Walking a three-helix-face minibinder through fifteen rounds of substitution on a hemerythrin-like protein

The target is a hemerythrin-like domain-containing protein from Pseudomonadota; the sequence shown may be one domain of it.

Target sequence: MLVKIIHKQHLDLRELFMQHQEFLLQGQLDEALTCLNSFNVCHQAHAELEERYLFPEFAKIERQSRWDISLYEKEHEKIASLSETISNDLFWLSEQQLTESQMRRNIIALLDKEKTFKGLTEHHEEREEEAMLKELDEKLDAKHIKQLASDIKYTWAEVMGGIKHIPTLSRQAD

Starting binder, a minibinder of 79 residues: MFESPVEFLERLAAGELTEEEIRREMKKAASKLRGALKEIFERLGREKAEKAAEALEKLNDFDVAEAQVRLFRVWLEKQ

Modelled complex:
């Protein structure tokens, strides 16, 4: 079931972003940036496998939900753009020599952007799970779903196998 | 420092970078390196892209390097 597989990836990504935010709140900017870079690589892989394996199939079926593929594509673009802005801001911050008060104020400003980012990604993920992926699971035959699931799982396993500094993600998959 | 992640990868593969230069650029641009590998492949060919991927893979102290090389090789298999 495509909904179940992608939902798990969404949970993995949310956990990784939360770990980034924990470092950020502690003022550990190098660690926060390392974790954010890991999140960005995983999120880009997630978006790419959706665009490669799922969007073409969604374009072929007779869609019932109100949201077409162009909405999902636009959401991927907005998420990528905001993610890049956040990464650039954190990198800039990591190179500054700031007082504790200046540091805290910059962290607050970054967390405000991250709240917008989380809202955007979570609404996008809910739309995928409740509409596009549900329709794909209902309308594609079981053999085709199995092949798509296999390709998606393989790509995801390659990404997660490369992320070594966050080993707890594999334990939280249960 | 670097005009692009492609320049970074080319100089990394050439052995031209210090550890400090590598650490700073990995902090700045780590999530962009698979895109840069694809760009090298498309503009300069498979051999150059594979050499850059090998150089990136040798950065074992950076988890994202291995992940991006793995993803790039998955992408290559489908070209």
């Amino acid at each position: 079931m495509l909904v179940k597989i992608i939902h798990k990836q969404h949970l993995d990504l949310r956990e990784l972003f939360m770990q980034h935010q924990e470092f950020l709140l502690q003022g550990q900017l190098d660690e926060a940036l390392t974790c954010l870079n890991s999140f960005n690589v995983c999120h880009q892989a997630h978006a790419e496998l959706e665009e490669r394996y799922l969007f073409p199939e969604f374009a072929k079926i007779e869609r019932q939900s109100r949201w077409d593929i162009s909405l999902y594509e636009k959401e991927h673009e907005k998420i990528a753009s905001l993610s890049e802005t956040i990464s650039n801001d954190l990198f800039w911050l990591s190179e500054q020599q700031l007082t504790e008060s200046q540091m805290r104020r910059n962290i607050i400003a970054l967390l405000d952007k991250e709240k917008t980012f989380k809202g955007l990604t979570e609404h996008h993920e809910e739309r995928e799970e409740e509409a596009m992926l549900k329709e794909l699971d209902e309308k594609l035959d079981a053999k085709h779903i199995k092949q798509l699931a296999s390709d998606i799982k393989y790509t995801w396993a390659e990404v997660m196998g490369g992320i070594k500094h966050i080993p707890t993600l594999s334990r939280q998959a249960d | 420092m670097f005009e692009s992640p492609v320049e970074f990868l080319e100089r990394l593969a050439a052995g031209e970078l210090t550890e400090e230069e590598i650490r700073r650029e990995m902090k700045k641009a780590a999530s962009k390196l698979r895109g840069a590998l694809k760009e090298i492949f498309e503009r300069l060919g498979r051999e150059k892209a594979e050499k850059a991927a090998e150089a990136l893979e040798k950065l074992n102290d950076f988890d994202v390097a291995e992940a991006q090389v793995r993803l790039f090789r998955v992408w290559l298999e489908k070209q």

Every structure described here was computed, and every effect on binding is a model's prediction from the modelled interface; nothing was measured.

The first variant carried V74L, in helix 5 of the binder. It scored about level with the template, the starting design, which was kept. V74 had rested against the target's Y154 and E158. L74 did not keep those contacts in the model; what remained was a hydrogen bond from its backbone to the target's R52. Around it, K38 lost its salt bridge with the target's E48, while the binder's E77 gained one with R52. Leucine is larger than valine and equally nonpolar, but here the extra size was apparently not put to use against Y154.

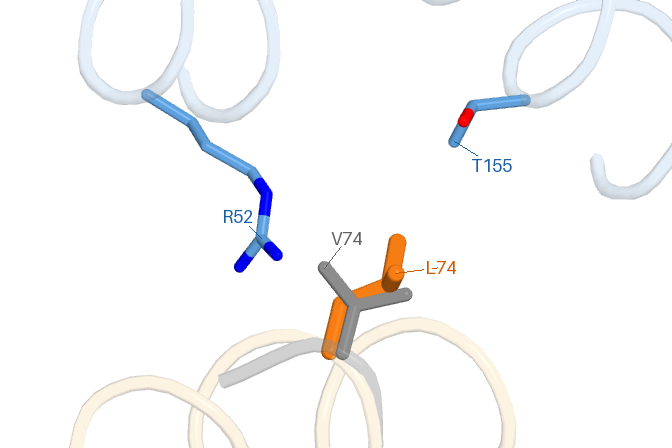
V74L, with the old side chain in gray, the new one in orange and the target's R52 and T155 in blue. In every panel, a dashed line is a polar contact in that particular model; a bond that most other predictions lack is treated as absent in the text.

The second variant carried D63L, in the loop just before helix 5. The calculation strongly disfavored it, and the template stayed as it was. D63 had sat against the target's I163, K164 and H165, with hydrogen bonds to the backbone of K164 and H165 and to the H165 side chain. With leucine, the model could not place the residue reliably, so there are no new contacts to read. One plausible reason is bulk: leucine is larger than aspartate, and cannot make side-chain hydrogen bonds in return for the room it takes.

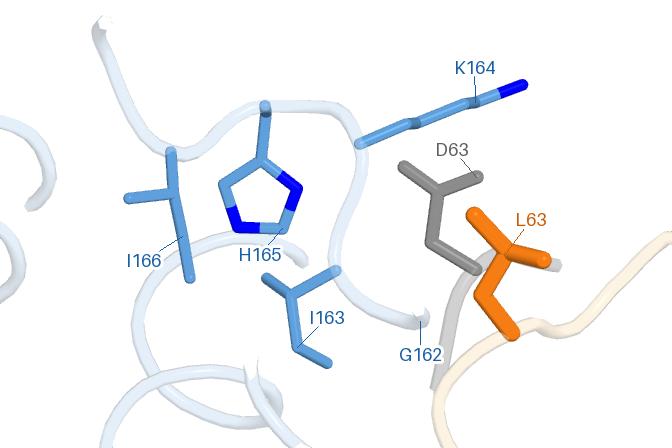
D63L beside the target's G162, I163, K164, H165 and I166.

The third variant paired D63A with K78Q, the latter near the end of helix 5. It was predicted to strengthen binding, and it became the new template. A63 gave up all of the aspartate's hydrogen bonds and only grazed the target's T34, S38, G162, I163 and H165. K78 had bonded to the target's Y53 but sat close to R52, another positive charge. Q78 kept the bond to Y53, added one to R52 and lay against it. Relief of that repulsion may have helped, since glutamine is polar but uncharged. The two substitutions came together, so neither can be given the credit, though the small alanine was evidently tolerated where leucine was not.

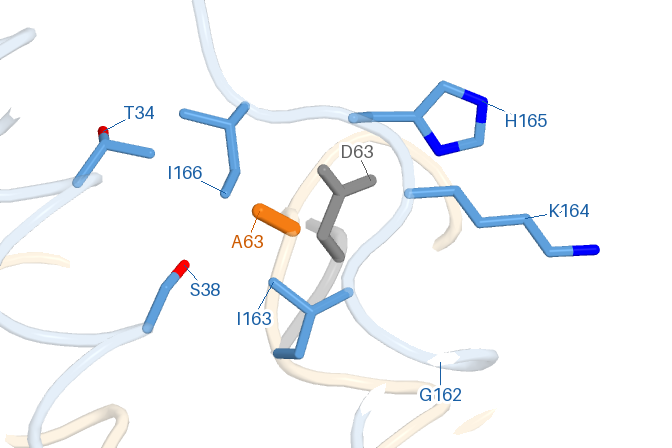
D63A beside the target's T34, S38, G162, I163, K164, H165 and I166.

The fourth variant returned to position 74 with V74H. The calculation put it level with the template, which did not change. In this template V74 made only light contact with the target's Y154, T155 and E158. H74 settled more firmly against Y154, as one aromatic ring can against another, but made no firm contact with E158. The gain at Y154 did not translate into a better predicted score, and the contacts do not show why.

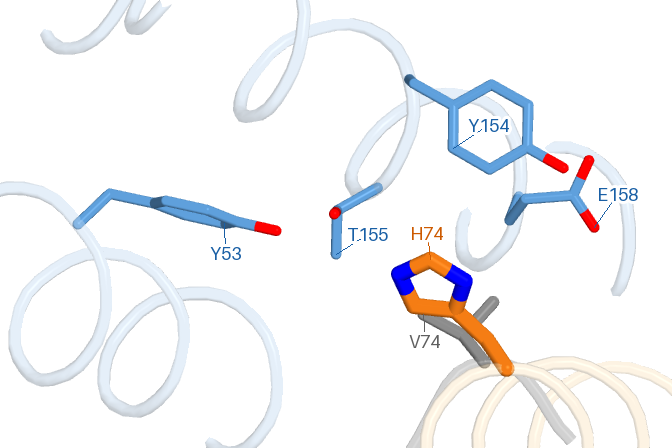
V74H beside the target's Y53, Y154, T155 and E158.

The fifth variant carried V74L, the same substitution as in the first trial but now with A63 and Q78 in place. This time it was computed to be favorable, and it was carried forward. L74 lay against both Y154 and E158 of the target, where V74 had only brushed them. The longer nonpolar side chain probably covers more of this surface. Because the substitution is identical to the first, the difference must come from its surroundings: what a residue contributes depends on the template around it.

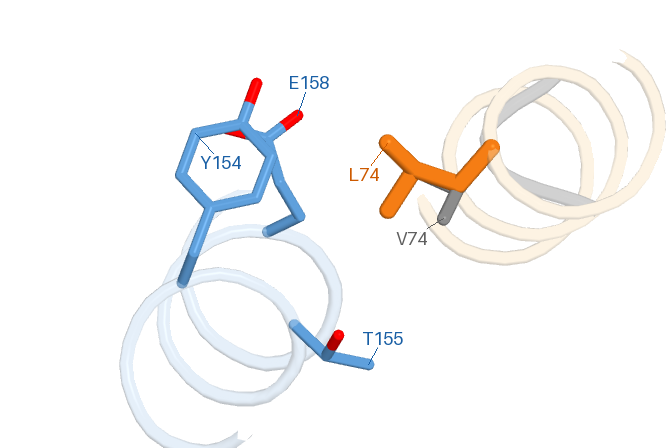
V74L beside the target's Y154, T155 and E158.

The sixth variant combined K27R in helix 2, N60S in a loop and Q78Y in helix 5. It was predicted to weaken binding severely, and the template was retained. R27 kept the salt bridge with the target's D30 and its contacts with L33 and F91, and gained a hydrogen bond to S94, but its backbone lost the bond to N37. N60 had only skimmed K164, and S60 made no lasting contact. Y78 still lay against R52 but lost the hydrogen bonds to R52 and Y53, and the neighboring L74 came away from Y154 and E158. The bulk of tyrosine may have disturbed this end of the helix, but three substitutions at once leave the cause open.

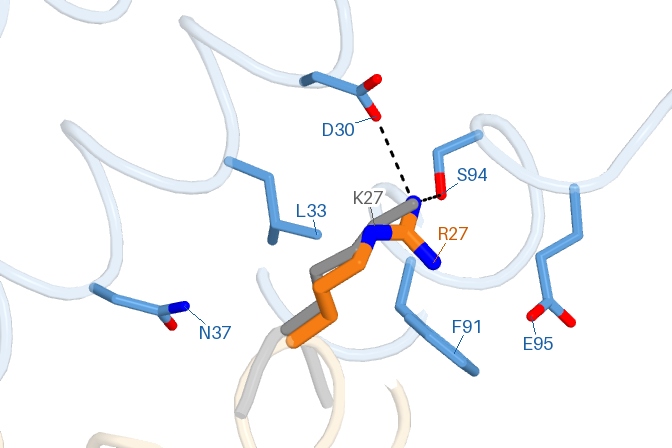
K27R beside the target's D30, L33, N37, F91, S94 and E95.

The seventh variant paired K27R with A14R, the latter in helix 1. It scored about the same as the template, which stayed in place. Position 14 made no lasting contact with the target before or after. R27 again kept D30, L33 and F91, gained S94 and lost the backbone bond to N37. Arginine and lysine are both long and positively charged, which likely explains why the exchange cost little. It also suggests that K27R alone was not behind the severe loss in the sixth trial, unless A14R was compensating here.

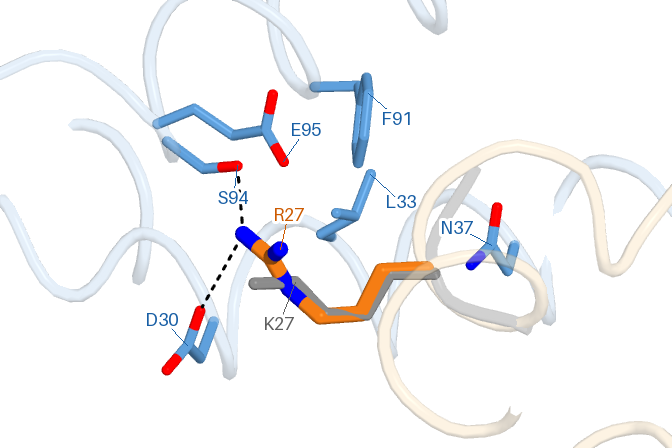
K27R beside the target's D30, L33, N37, F91, S94 and E95.

The eighth variant carried a single substitution, G35N, in helix 3. The calculation neither favored nor disfavored it, and the template was unchanged. G35 had no lasting contact with the target. N35 reached only the edge of the target's E48. Asparagine is polar but uncharged, so it cannot form a salt bridge with that glutamate, which fits so small an effect.

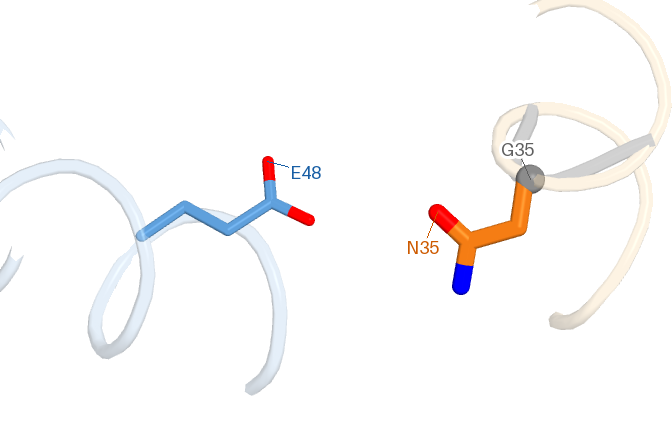
G35N beside the target's E48.

The ninth variant joined R24I in helix 2 with S31N and K32F in the loop that follows. It scored far below the template, which was kept. R24 had lain against the target's F91 and formed a salt bridge with E95; the backbone of S31 had bonded to Q44; K32 had paired with E84. None of the three new residues could be placed with confidence. The variant removed two positive charges that faced acidic target residues, and this is a likely contributor, although the separate effects cannot be told apart.

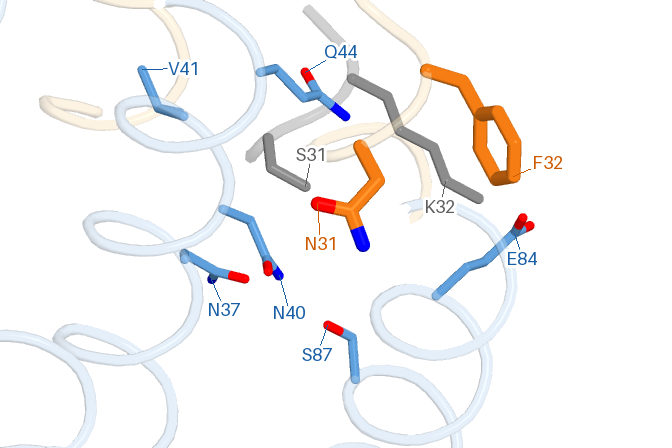
S31N and K32F beside the target's N37, N40, V41, Q44, E84 and S87.

The tenth variant brought together A30G, in the loop after helix 2, and G35N and K38R, both in helix 3. It was favored by the calculation and became the new template. A30 had rested against the target's N37, and G30 only grazed it. N35 again skimmed E48. R38 kept the salt bridge with E48 that K38 had made, as its matching positive charge would allow. Elsewhere, the backbone of M26 gained a hydrogen bond to N37. G35N alone had been neutral in this same template, so the gain probably rests on A30G, on K38R or on the combination.

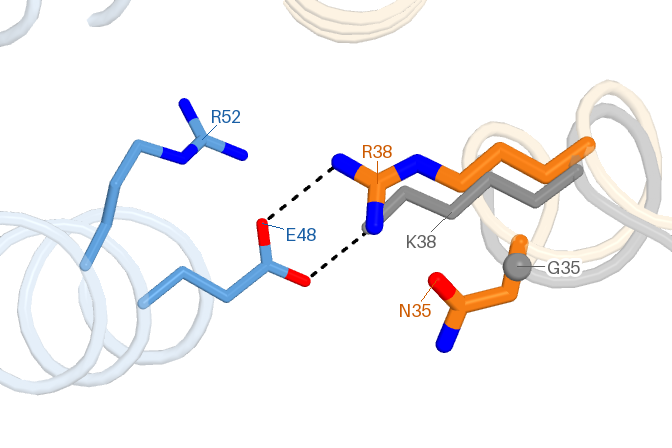
K38R and G35N beside the target's E48 and R52.

The eleventh variant paired R24A with E66Q, at the start of helix 5. It was predicted to weaken binding, and the template was not replaced. A24 lost both the contact with the target's F91 and the salt bridge with E95, being too short and uncharged to make either. Q66 lost the contact that E66 had with G162. Backbone hydrogen bonds from A63 to K164 and from A67 to G162 disappeared too. The lost charge pair at position 24 is a reasonable suspect, but E66Q may share the blame.

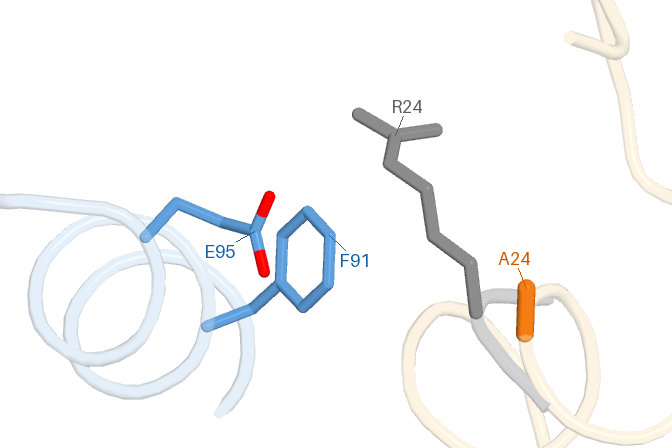
R24A beside the target's F91 and E95.

The twelfth variant carried only Q68G, in helix 5. It was computed to be strongly unfavorable, and the template stood. Q68 had rested against the target's V41, which G68 barely reached. Further off, M26 lost its backbone bond to N37, A63 lost its backbone bond to K164, and V64 lost its contact with S38. Glycine has no side chain to offer V41, which may be part of the answer, but losing one modest contact hardly accounts for so large a drop.

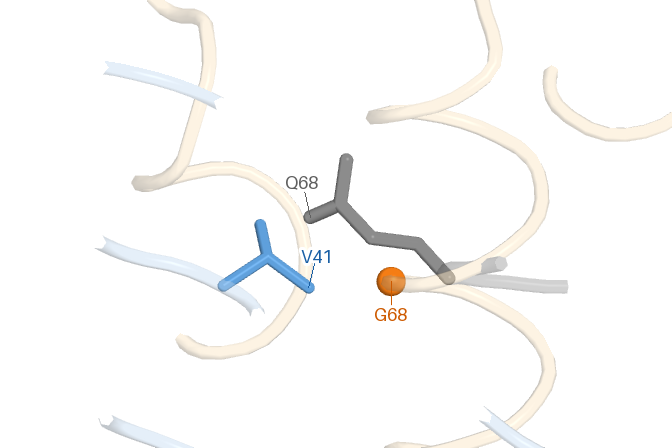
Q68G beside the target's V41.

The thirteenth variant paired F62W, in the loop before helix 5, with E66Y. It scored below the template, which was kept. F62 had only skimmed the target's K164, and W62 made no lasting contact. Y66 lost the contact with G162 and just touched E158. As with E66Q, the backbone bonds from A63 to K164 and from A67 to G162 were gone, and K27 also lost its contact with L33. Large aromatic side chains may be awkward to fit here, but the pairing does not show which substitution mattered more.

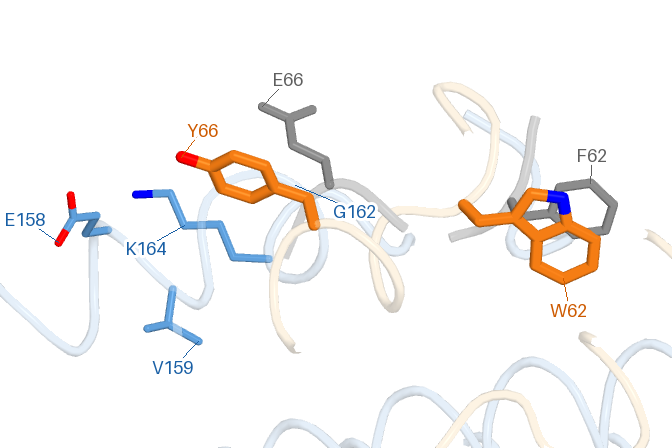
E66Y and F62W beside the target's E158, V159, G162 and K164.

The fourteenth variant combined K27R, R34S in helix 3 and Q68T. It came out about even with the template, so nothing was carried forward. R27 kept every contact of K27, this time including the backbone bond to N37, and added one to S94. S34 lost the salt bridge with the target's E48, but R38 still held that glutamate, which may have softened the loss of charge. T68 touched V41 only lightly, much as G68 had, yet without the same penalty. Contact with V41 therefore cannot be the whole story at position 68.

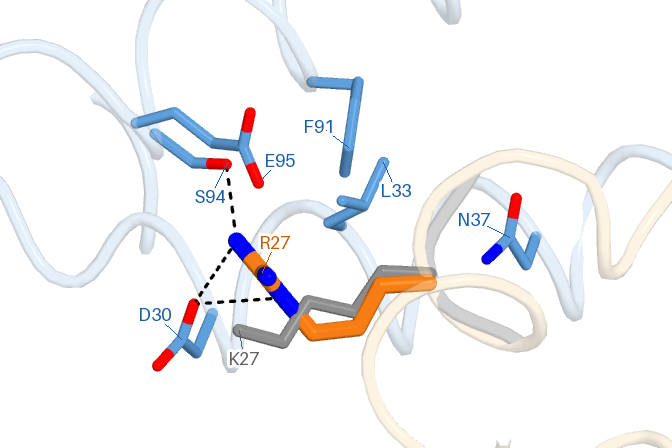
K27R beside the target's D30, L33, N37, F91, S94 and E95.

The fifteenth variant paired R70M with Q78L, both in helix 5. The calculation disfavored it heavily, and the template was left alone. The side chain of R70 had bonded to the backbone of the target's E158 and lain against E158 and G162. M70 kept E158 and added V159, but lost that bond and the contact with G162. L78 still lay against R52 without the hydrogen bond Q78 had made. Both substitutions replaced a polar side chain with a nonpolar one, which probably hurt, though their shares cannot be separated.

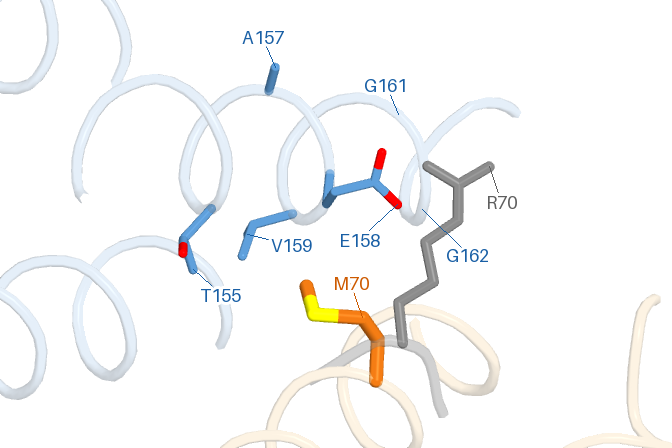
R70M beside the target's T155, A157, E158, V159, G161 and G162.

The overall best was therefore the tenth variant, which differs from the starting design by A30G/G35N/K38R/D63A/V74L/K78Q and is predicted to bind far more strongly than it.

Final binder: MFESPVEFLERLAAGELTEEEIRREMKKAGSKLRNALREIFERLGREKAEKAAEALEKLNDFAVAEAQVRLFRLWLEQQ

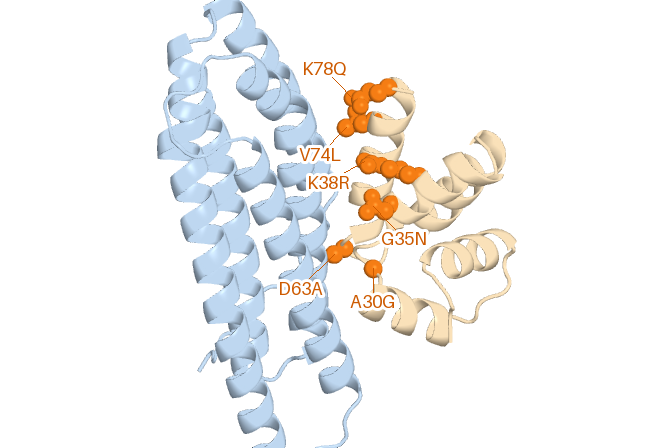
The whole final complex, with the target in pale blue, the binder in pale orange and the side chains that differ from the start as orange spheres.

Taken together, the predictions favor a binder that meets this target's acidic residues with positive charge. Position 24 wants a long, positive side chain for F91 and E95; both variants that removed it scored lower, though always alongside other substitutions. Position 27 accepts lysine or arginine opposite D30, and K32 faces E84. At E48, R34 and R38 both form salt bridges, and one may suffice. In helix 5, position 70 appears to want arginine for the backbone of E158, and position 78 a polar, uncharged side chain beside R52; tyrosine and leucine there appeared only in variants that scored far lower. Position 74 suits leucine against Y154 and E158, provided the surroundings let it settle. Position 63 favors something small, and glutamate at 66 looks worth keeping. V64, A67 and L71 also line the modelled interface but were never varied. What to avoid is bulk at position 63, glycine at 68 and, more tentatively, trading away the charged or polar side chains at 24, 32, 70 and 78 for nonpolar ones.